The target was a plasmid stabilization protein from Methanotrichaceae, or possibly one domain of it, with this sequence: MGTRFEILINKSPQKTLNKLKDKDEKVAKIISDHIIKLEDDPYTPRSGTDIDHIKGSKPPGYRLRIGAQIRVEYNINSFNQTVTITRIHLTKRRKSDYKK

The starting design was a minibinder of 66 residues: MKRFDSADGERVIREALAQGKKSISEVFAEFRRQGFDPKDAGDQLLAILDARERGILPSSDDDDDD

This is the structural model for those sequences.
Amino acid sequence: MGTRFEILINKSPQKTLNKLKDKDEKVAKIISDHIIKLEDDPYTPRSGTDIDHIKGSKPPGYRLRIGAQIRVEYNINSFNQTVTITRIHLTKRRKSDYKK
Amino acid sequence: MKRFDSADGERVIREALAQGKKSISEVFAEFRRQGFDPKDAGDQLLAILDARERGILPSSDDDDDD
Repeated sequence: MGTRFEILINKSPQKTLNKLKDKDEKVAKIISDHIIKLEDDPYTPRSGTDIDHIKGSKPPGYRLRIGAQIRVEYNINSFNQTVTITRIHLTKRRKSDYKK
Repeated sequence: MKRFDSADGERVIREALAQGKKSISEVFAEFRRQGFDPKDAGDQLLAILDARERGILPSSDDDDDD
């Protein structure tokens, strides 16, 4: 039951995290903490986060949303039990932006 | 349980590499084996990625040409 997934990170998000460490270490640590937790369960969102499917992705793609601004995109390969981080992005969205 | 320090990060990464352990998951297993606190997992990941950028760890196993 406690099957672990291997975490891989593509070059682009790896560079994003390294740059964030220099500019905003607290945010970089938050992202890194959440990425590592995908090792145990990449399907179920933890408190304060959400997970969306990315439509049409191959292999199946997911977006982890951490708070209002942080998004971590990843794919899951269940044959290899591997999570590959494909993109890390911070948005400028304010909460409640699309309210009527 | 040990608190994470950046000097610890590089040392543990080099020790894992000496055992042929290069992947993020393998290096994390080494941090756990040496008794580091999982609360510092984010710092541990950042140390791994920094080591890759600095050339201490290889970025990809598949691109090694002898």

The site combined a target strand, running from Glu6 to Ile9, with neighboring helices. Hydrophobic target residues such as Ile7, Ile9, Leu17, Ile35 and Ile36 lay among polar and charged ones, including Gln14, Asn18, Lys29, Ser32 and Glu39. The binder faced this surface with its second and third helices. Every structure and every effect on binding here was computed, not measured.

The first mutant changed the binder's Lys39 to Glu in a loop, and Asp43 to Glu and Arg52 to Gln in helix 3. Lys39 had grazed target Lys29 and Asp33, Asp43 had formed a salt bridge with Lys29, and Arg52 had hydrogen-bonded to target Gln14. Computed binding went far down from the starting design. No reliable pose emerged, and the loss could not be assigned to any one mutation.

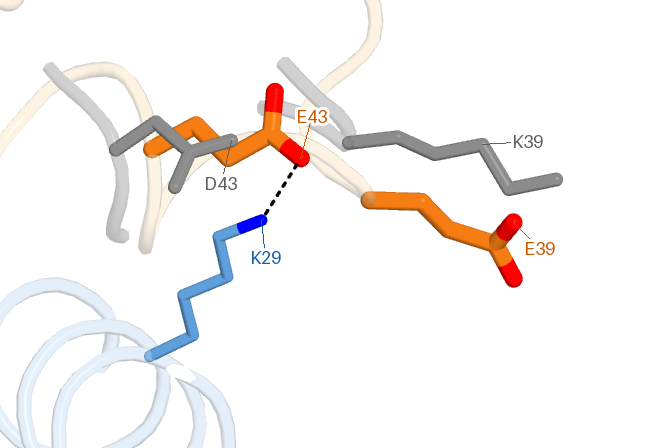
Binder Asp43 to Glu and Lys39 to Glu are shown near target Lys29, with old side chains in gray, new ones in orange and target residues in blue. Dashes in these pictures mark polar contacts in a single prediction; some don't hold up in repeat predictions, and the text doesn't count them.

The next mutant took Arg32 to Ile in helix 2, with Leu49 to Phe and Arg52 to Lys in helix 3. Arg32 had paired with target Glu39, Leu49 had rested against target Ile9, Gln14 and Leu17, and Arg52 had bonded to Gln14. This was a far poorer predicted binder than the starting design. Its placement was uncertain, though a lost salt bridge or crowding by the new ring could have contributed.

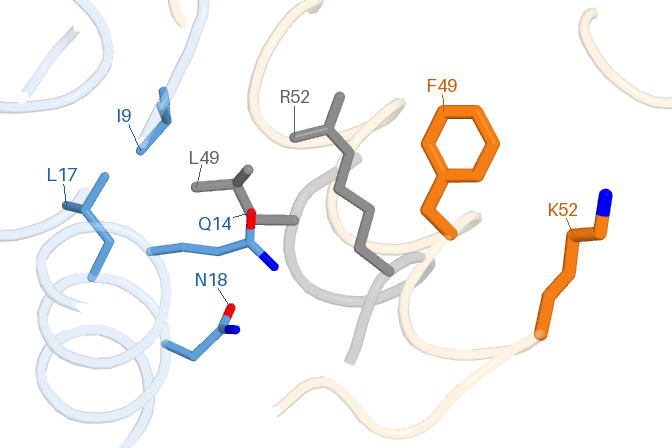
Binder Leu49 to Phe and Arg52 to Lys are overlaid on the earlier pose, beside target Ile9, Gln14, Leu17 and Asn18.

Ile24 to Tyr in helix 2 came together with Ala41 to Phe in helix 3. Ile24 had leaned on target Ile7 and Ile9, and Ala41 on target Ile36. The pair badly underperformed the starting design in silico. There was no dependable pose, perhaps because one or both aromatic rings were too large for the space.

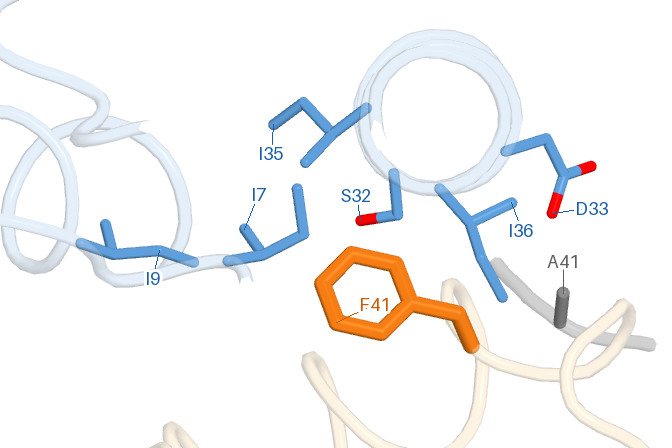
Binder Ala41 to Phe is shown with target residues including Ser32, Asp33, Ile35 and Ile36.

Within helix 3, Leu46 went to Met and Glu53 to Pro. Leu46 had nestled against target Lys21, Ala28 and Ser32, while Glu53 had only brushed target Asn18. Computed binding went down, so the starting design stayed. Met46 touched target Lys21, Ala28 and Lys29, Pro53 skimmed target Gln14 and Asn18, and binder Leu45 lost its contact with target Ile9. Proline may have disturbed the helix, or methionine may have shifted its seating.

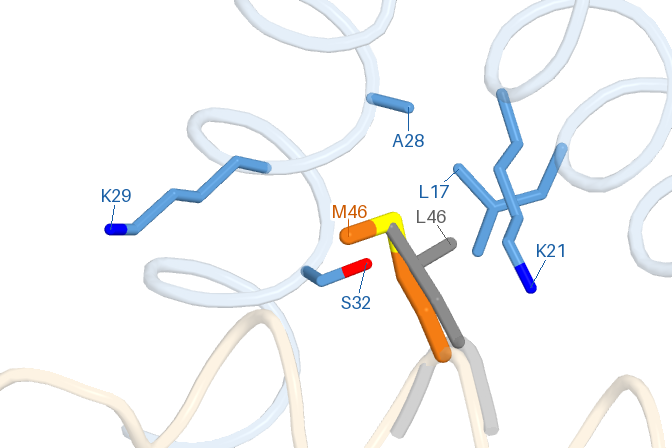
Binder Leu46 to Met appears among target Leu17, Lys21, Ala28, Lys29 and Ser32.

Leu46 to Ser was then made alone, replacing the same side chain that lay against target Lys21, Ala28 and Ser32. It was predicted to destabilize the complex greatly. The binder no longer had a well-defined position, which suggested that a small polar residue could not replace the leucine's hydrophobic packing.

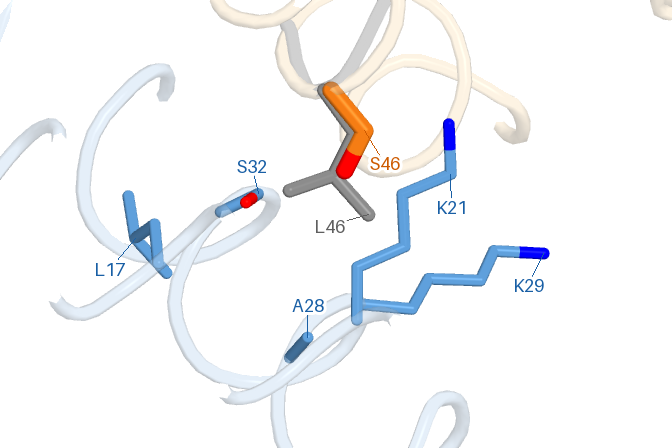
Binder Leu46 to Ser is overlaid on the earlier pose, near target Lys21, Ala28 and Ser32.

In helix 2, Phe28, which had rested on target Ile36, was changed to Leu. The mutant outperformed the starting design in silico and became the best design so far. Leu28 made only light contact with target Ile36 and Glu39. The backbone of binder Gly42 gained a hydrogen bond to target Ser32, while binder Arg32 lost its salt bridge to target Glu39. The smaller side chain may have let the helices settle more comfortably on the site.

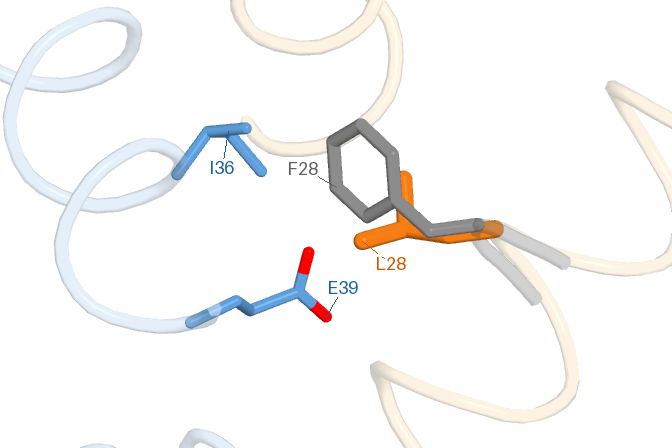
Binder Phe28 to Leu is shown beside target Ile36 and Glu39.

On that background, Leu49 went to His and Arg52 to Ala. Leu49 had contacted target Ile9, Gln14 and Leu17, with its backbone bonded to Asn18, and Arg52 had hydrogen-bonded to target Gln14. Computed binding fell sharply. With no trustworthy pose, this mutant alone could not say which mutation mattered.

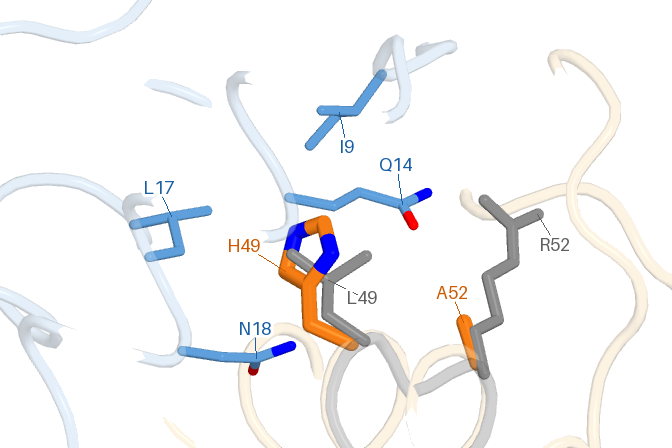
Binder Leu49 to His and Arg52 to Ala appear with target Ile9, Gln14, Leu17 and Asn18.

Leu49 to His was also made by itself, altering the contact with target Ile9, Gln14 and Leu17 while keeping binder Arg52. It too was a far poorer predicted binder than the best design so far, and could not be placed reliably. This mutation was therefore enough to cause a large loss, probably because a flat, polar ring fitted poorly against the target's aliphatic side chains.

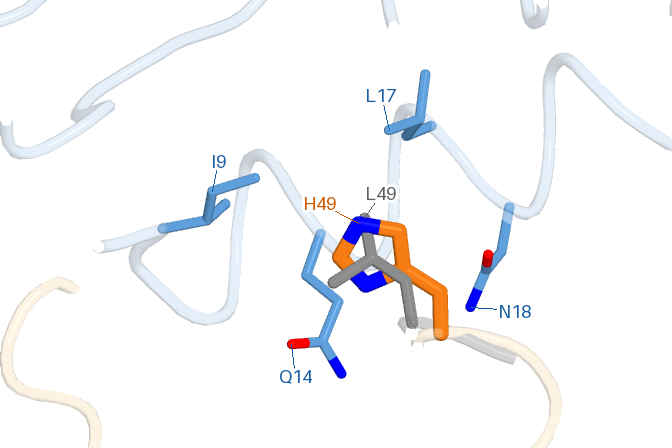
Binder Leu49 to His is shown against target Ile9, Gln14, Leu17 and Asn18.

Another mutant combined Ser25 to Lys in helix 2 with Gly42 to Arg and Leu49 to Phe in helix 3. Ser25 had lightly touched target Glu6, Ile7 and Glu39, the Gly42 backbone had bonded to target Ser32, and Leu49 had covered target Ile9, Gln14 and Leu17. The combination underperformed by a wide margin in silico. No clear pose was found, but arginine may have had no room where glycine sat, and phenylalanine at position 49 was again a suspect.

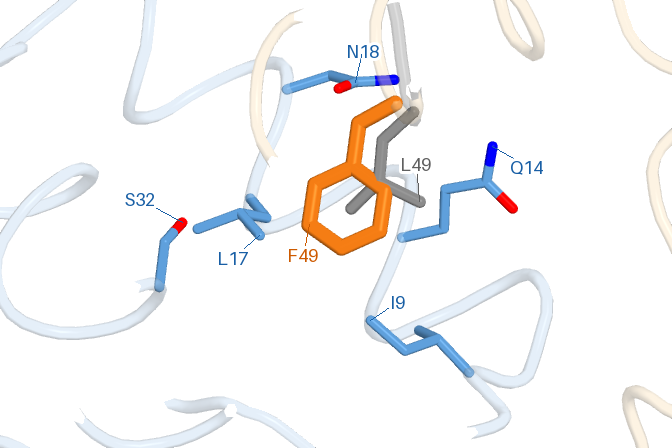
Binder Leu49 to Phe is drawn with target Ile9, Gln14, Leu17, Asn18 and Ser32.

Asp50 to Gln and Arg52 to Lys followed, both in helix 3. Asp50 had just reached target Asn18 and Lys21, and Arg52 had held its hydrogen bond to target Gln14. Computed binding was about level, and neither mutation was kept. Gln50 made the same faint contacts, Lys52 merely grazed target Gln14, and binder Leu46 picked up packing against target Lys21. The arginine's hydrogen bond thus seemed dispensable, or at least easily compensated.

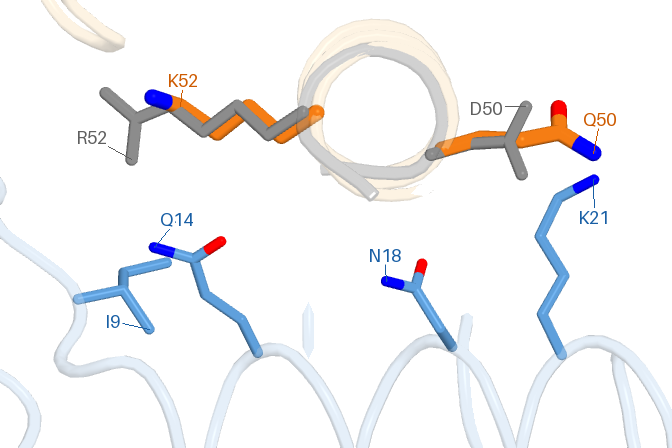
Binder Asp50 to Gln and Arg52 to Lys are shown near target Ile9, Gln14, Asn18 and Lys21.

Next, Arg52 went to His and Glu53 to Tyr, along with Asp66 to Leu at the tip of the binder's tail. The old residues had hydrogen-bonded to target Gln14, Asn18 and Ser12, respectively. Together the mutations were predicted to destabilize the complex severely. The pose was unresolved, so the loss of several polar contacts at once was only a possible explanation.

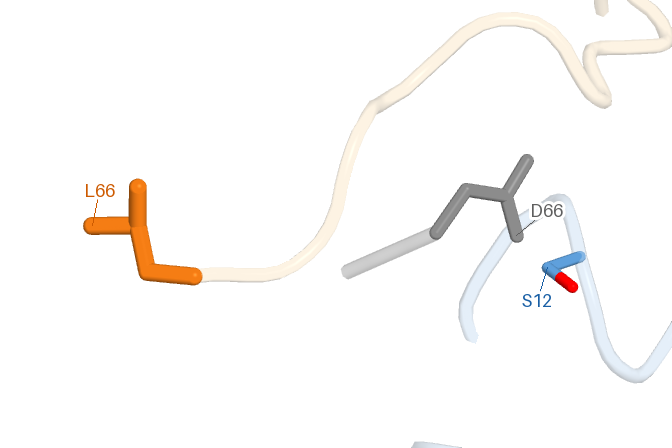
Binder Asp66 to Leu is overlaid on the earlier pose, next to target Ser12.

Ser25 to Asn changed a helix 2 residue that had been in slight contact with target Glu6, Ile7 and Glu39. The mutant performed about the same in silico and was not carried forward. Asn25 hydrogen-bonded to the backbone of target Phe5 and Ile7 and lay against Glu6. An amide suits exposed backbone because it both donates and accepts hydrogen bonds, yet here those bonds brought no clear gain.

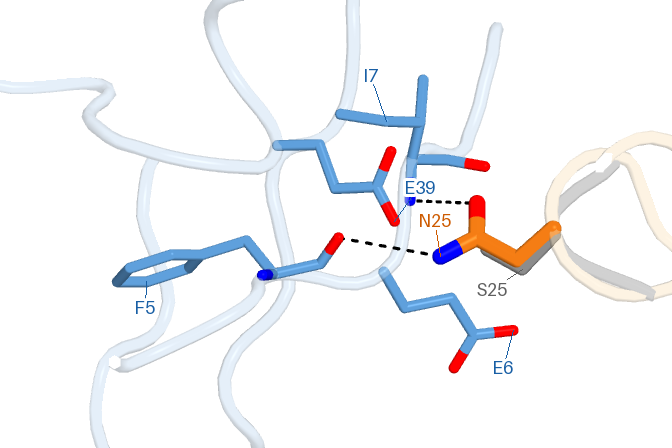
Binder Ser25 to Asn is shown with target Phe5, Glu6, Ile7 and Glu39.

Ile24 to Lys, Asp43 to Tyr and Leu45 to Glu were made together. Ile24 had touched target Ile9, Asp43 had paired with target Lys29, and Leu45, in helix 3, had sat among target Ile9, Ser32, Ile35 and Ile36. Computed binding dropped steeply. No convincing pose remained, plausibly because burying charges against isoleucines strips away their water without supplying a partner.

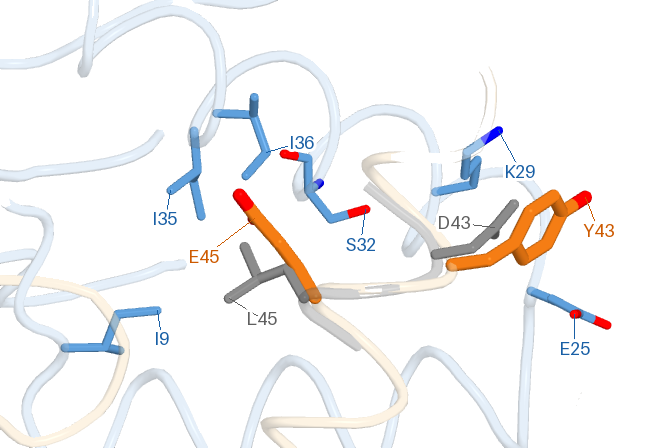
Binder Leu45 to Glu and Asp43 to Tyr are overlaid on the earlier pose, with target Ile9, Glu25, Lys29, Ser32, Ile35 and Ile36.

In the tail, Asp61, which had no consistent contact with the target, went to Ala. Predicted binding was essentially unchanged, and the best design so far stood. Ala61 found no lasting partner either, as might be expected for a position outside the interface.

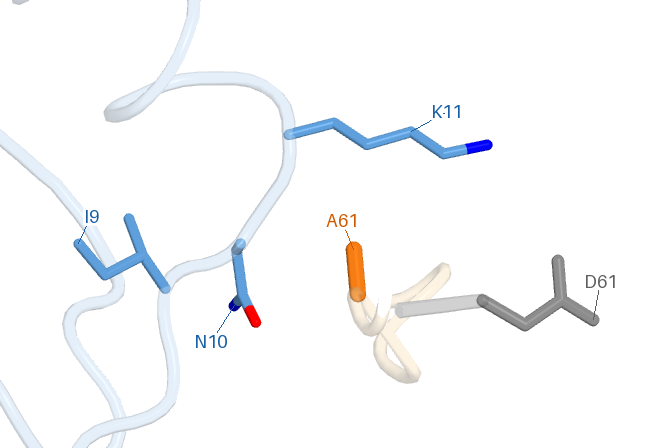
Binder Asp61 to Ala is shown with target Ile9, Asn10 and Lys11, with the old binder laid onto the new pose.

A further mutant joined Asp8 to Ser, in helix 1, with Ser25 to Asn and Asp61 to Ala. Neither aspartate had engaged the target steadily, and Ser25 had skimmed target Glu6, Ile7 and Glu39. This was a better predicted binder, and all three mutations entered the best design so far. Asn25 bonded to the backbone of target Phe5 and Ile7, touched Glu6, and now also hydrogen-bonded to target Glu39. Ser8 and Ala61 made no regular contact, and binder Leu49 lost its backbone bond to target Asn18. Two of these mutations had been neutral alone and Asp8 to Ser was not isolated, so the source of the gain stayed unclear.

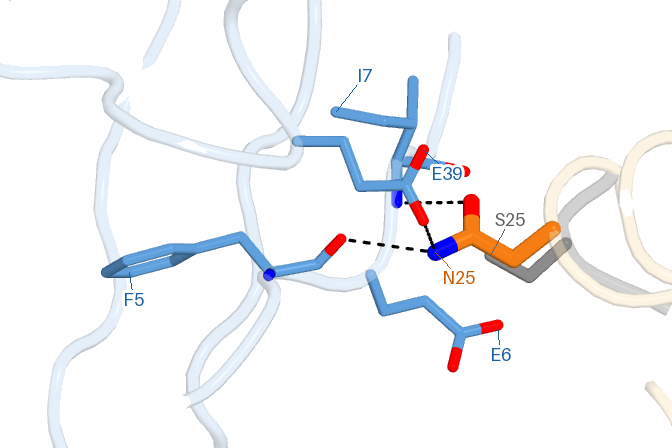
Binder Ser25 to Asn appears beside target Phe5, Glu6, Ile7 and Glu39.

From there, Asp43 went to Leu in helix 3 and Asp65 to Asn in the tail. Asp43 had packed against target Lys29 and formed a salt bridge with it, whereas Asp65 had no stable partner. The pair was predicted to stabilize the complex, and both were kept. Leu43 still lay along target Lys29, and Asn65 brushed target Asn10 and Lys11. Binder Leu45 gained contact with target Ile9, the backbones of binder Leu49 and Asp50 bonded to target Asn18, and binder Arg52 released target Gln14. Leucine may have suited the lysine's hydrocarbon stem while removing a negative charge near target Glu25, although the tail mutation could also have contributed.

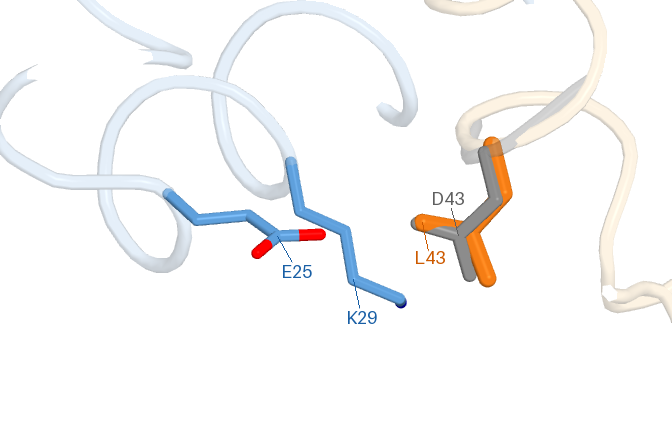
Binder Asp43 to Leu is shown near target Glu25 and Lys29.

Ser59 to Asn altered a loop residue with no persistent target contact. Computed binding held about steady, and the mutation was not adopted. Asn59 hydrogen-bonded to target Gln14, but binder Asp63 lost its bond to the backbone of target Ile9, so the changes may have cancelled.

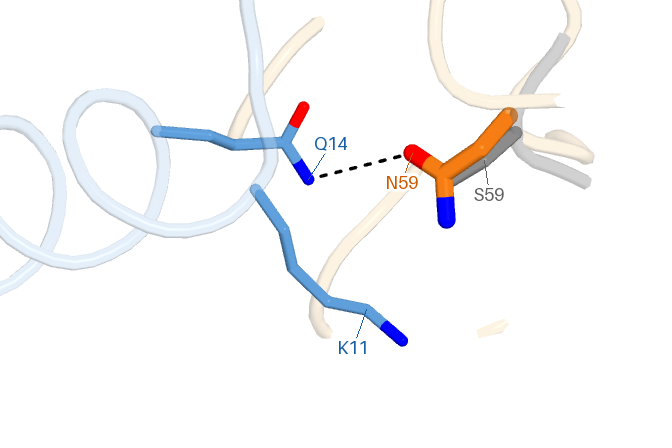
Binder Ser59 to Asn is drawn with target Lys11 and Gln14.

Leu43 to Met and Leu45 to Glu were combined with Asp62 to Glu in the tail. Leu43 had contacted target Lys29, Leu45 had fitted among target Ile9, Ser32, Ile35 and Ile36, and Asp62 had rested on target Leu8. The mutant greatly underperformed the best design so far in silico, with no reliable pose. Glutamate at position 45 was the likeliest cause, since both mutants carrying it fared badly, but it was never tested alone.

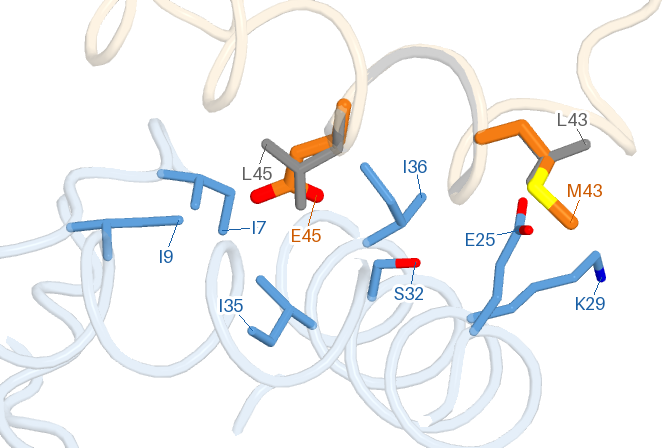
Binder Leu45 to Glu and Leu43 to Met are overlaid on the earlier pose, with target residues including Ile9, Lys29, Ser32, Ile35 and Ile36.

The best design overall carried Asp8 to Ser, Ser25 to Asn, Phe28 to Leu, Asp43 to Leu, Asp61 to Ala and Asp65 to Asn. It was a far better predicted binder than the starting design, with a confidently modelled interface and this sequence: MKRFDSASGERVIREALAQGKKSINEVLAEFRRQGFDPKDAGLQLLAILDARERGILPSSADDDND

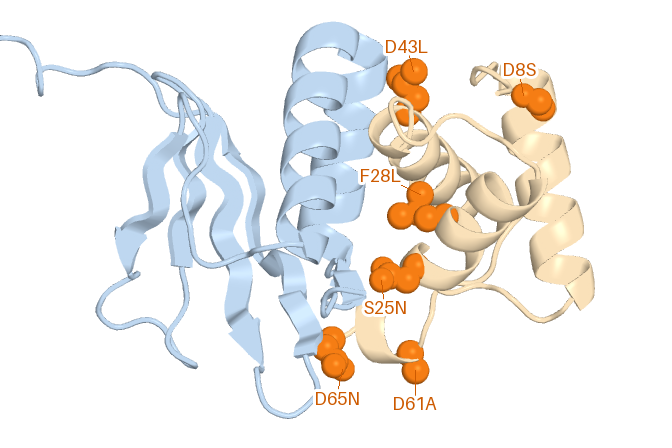
The whole final complex is shown with the target in pale blue, the binder in pale orange and the side chains that differ from the start as orange spheres.

For this target, the predictions favored an aliphatic face on binder helix 3, with Leu45 against target Ile9, Ile35 and Ile36, Leu46 against target Ala28 and Ser32, and Leu49 against target Ile9, Gln14 and Leu17. Small residues at binder positions 41 and 42 seemed to allow a close approach, and Leu43 could meet target Lys29 without a salt bridge. On helix 2, they favored Ile24 against target Ile9 and leucine over phenylalanine at position 28. Binder Asn25 bonded to the target's backbone, though it accompanied a gain only in combination, and the tail's Asp62 and Asp63 lay along the target strand at Leu8.

The clearest things to avoid were serine at binder position 46 and histidine at 49, each of which sharply lowered computed binding alone. Less directly, the combined mutants argued against charges at 24 and 45, bulky residues at 24, 41, 42 and 49, and proline within helix 3. Above all, the predictions favored medium-sized hydrophobic side chains at the center of the site, with hydrogen bonds around its rim.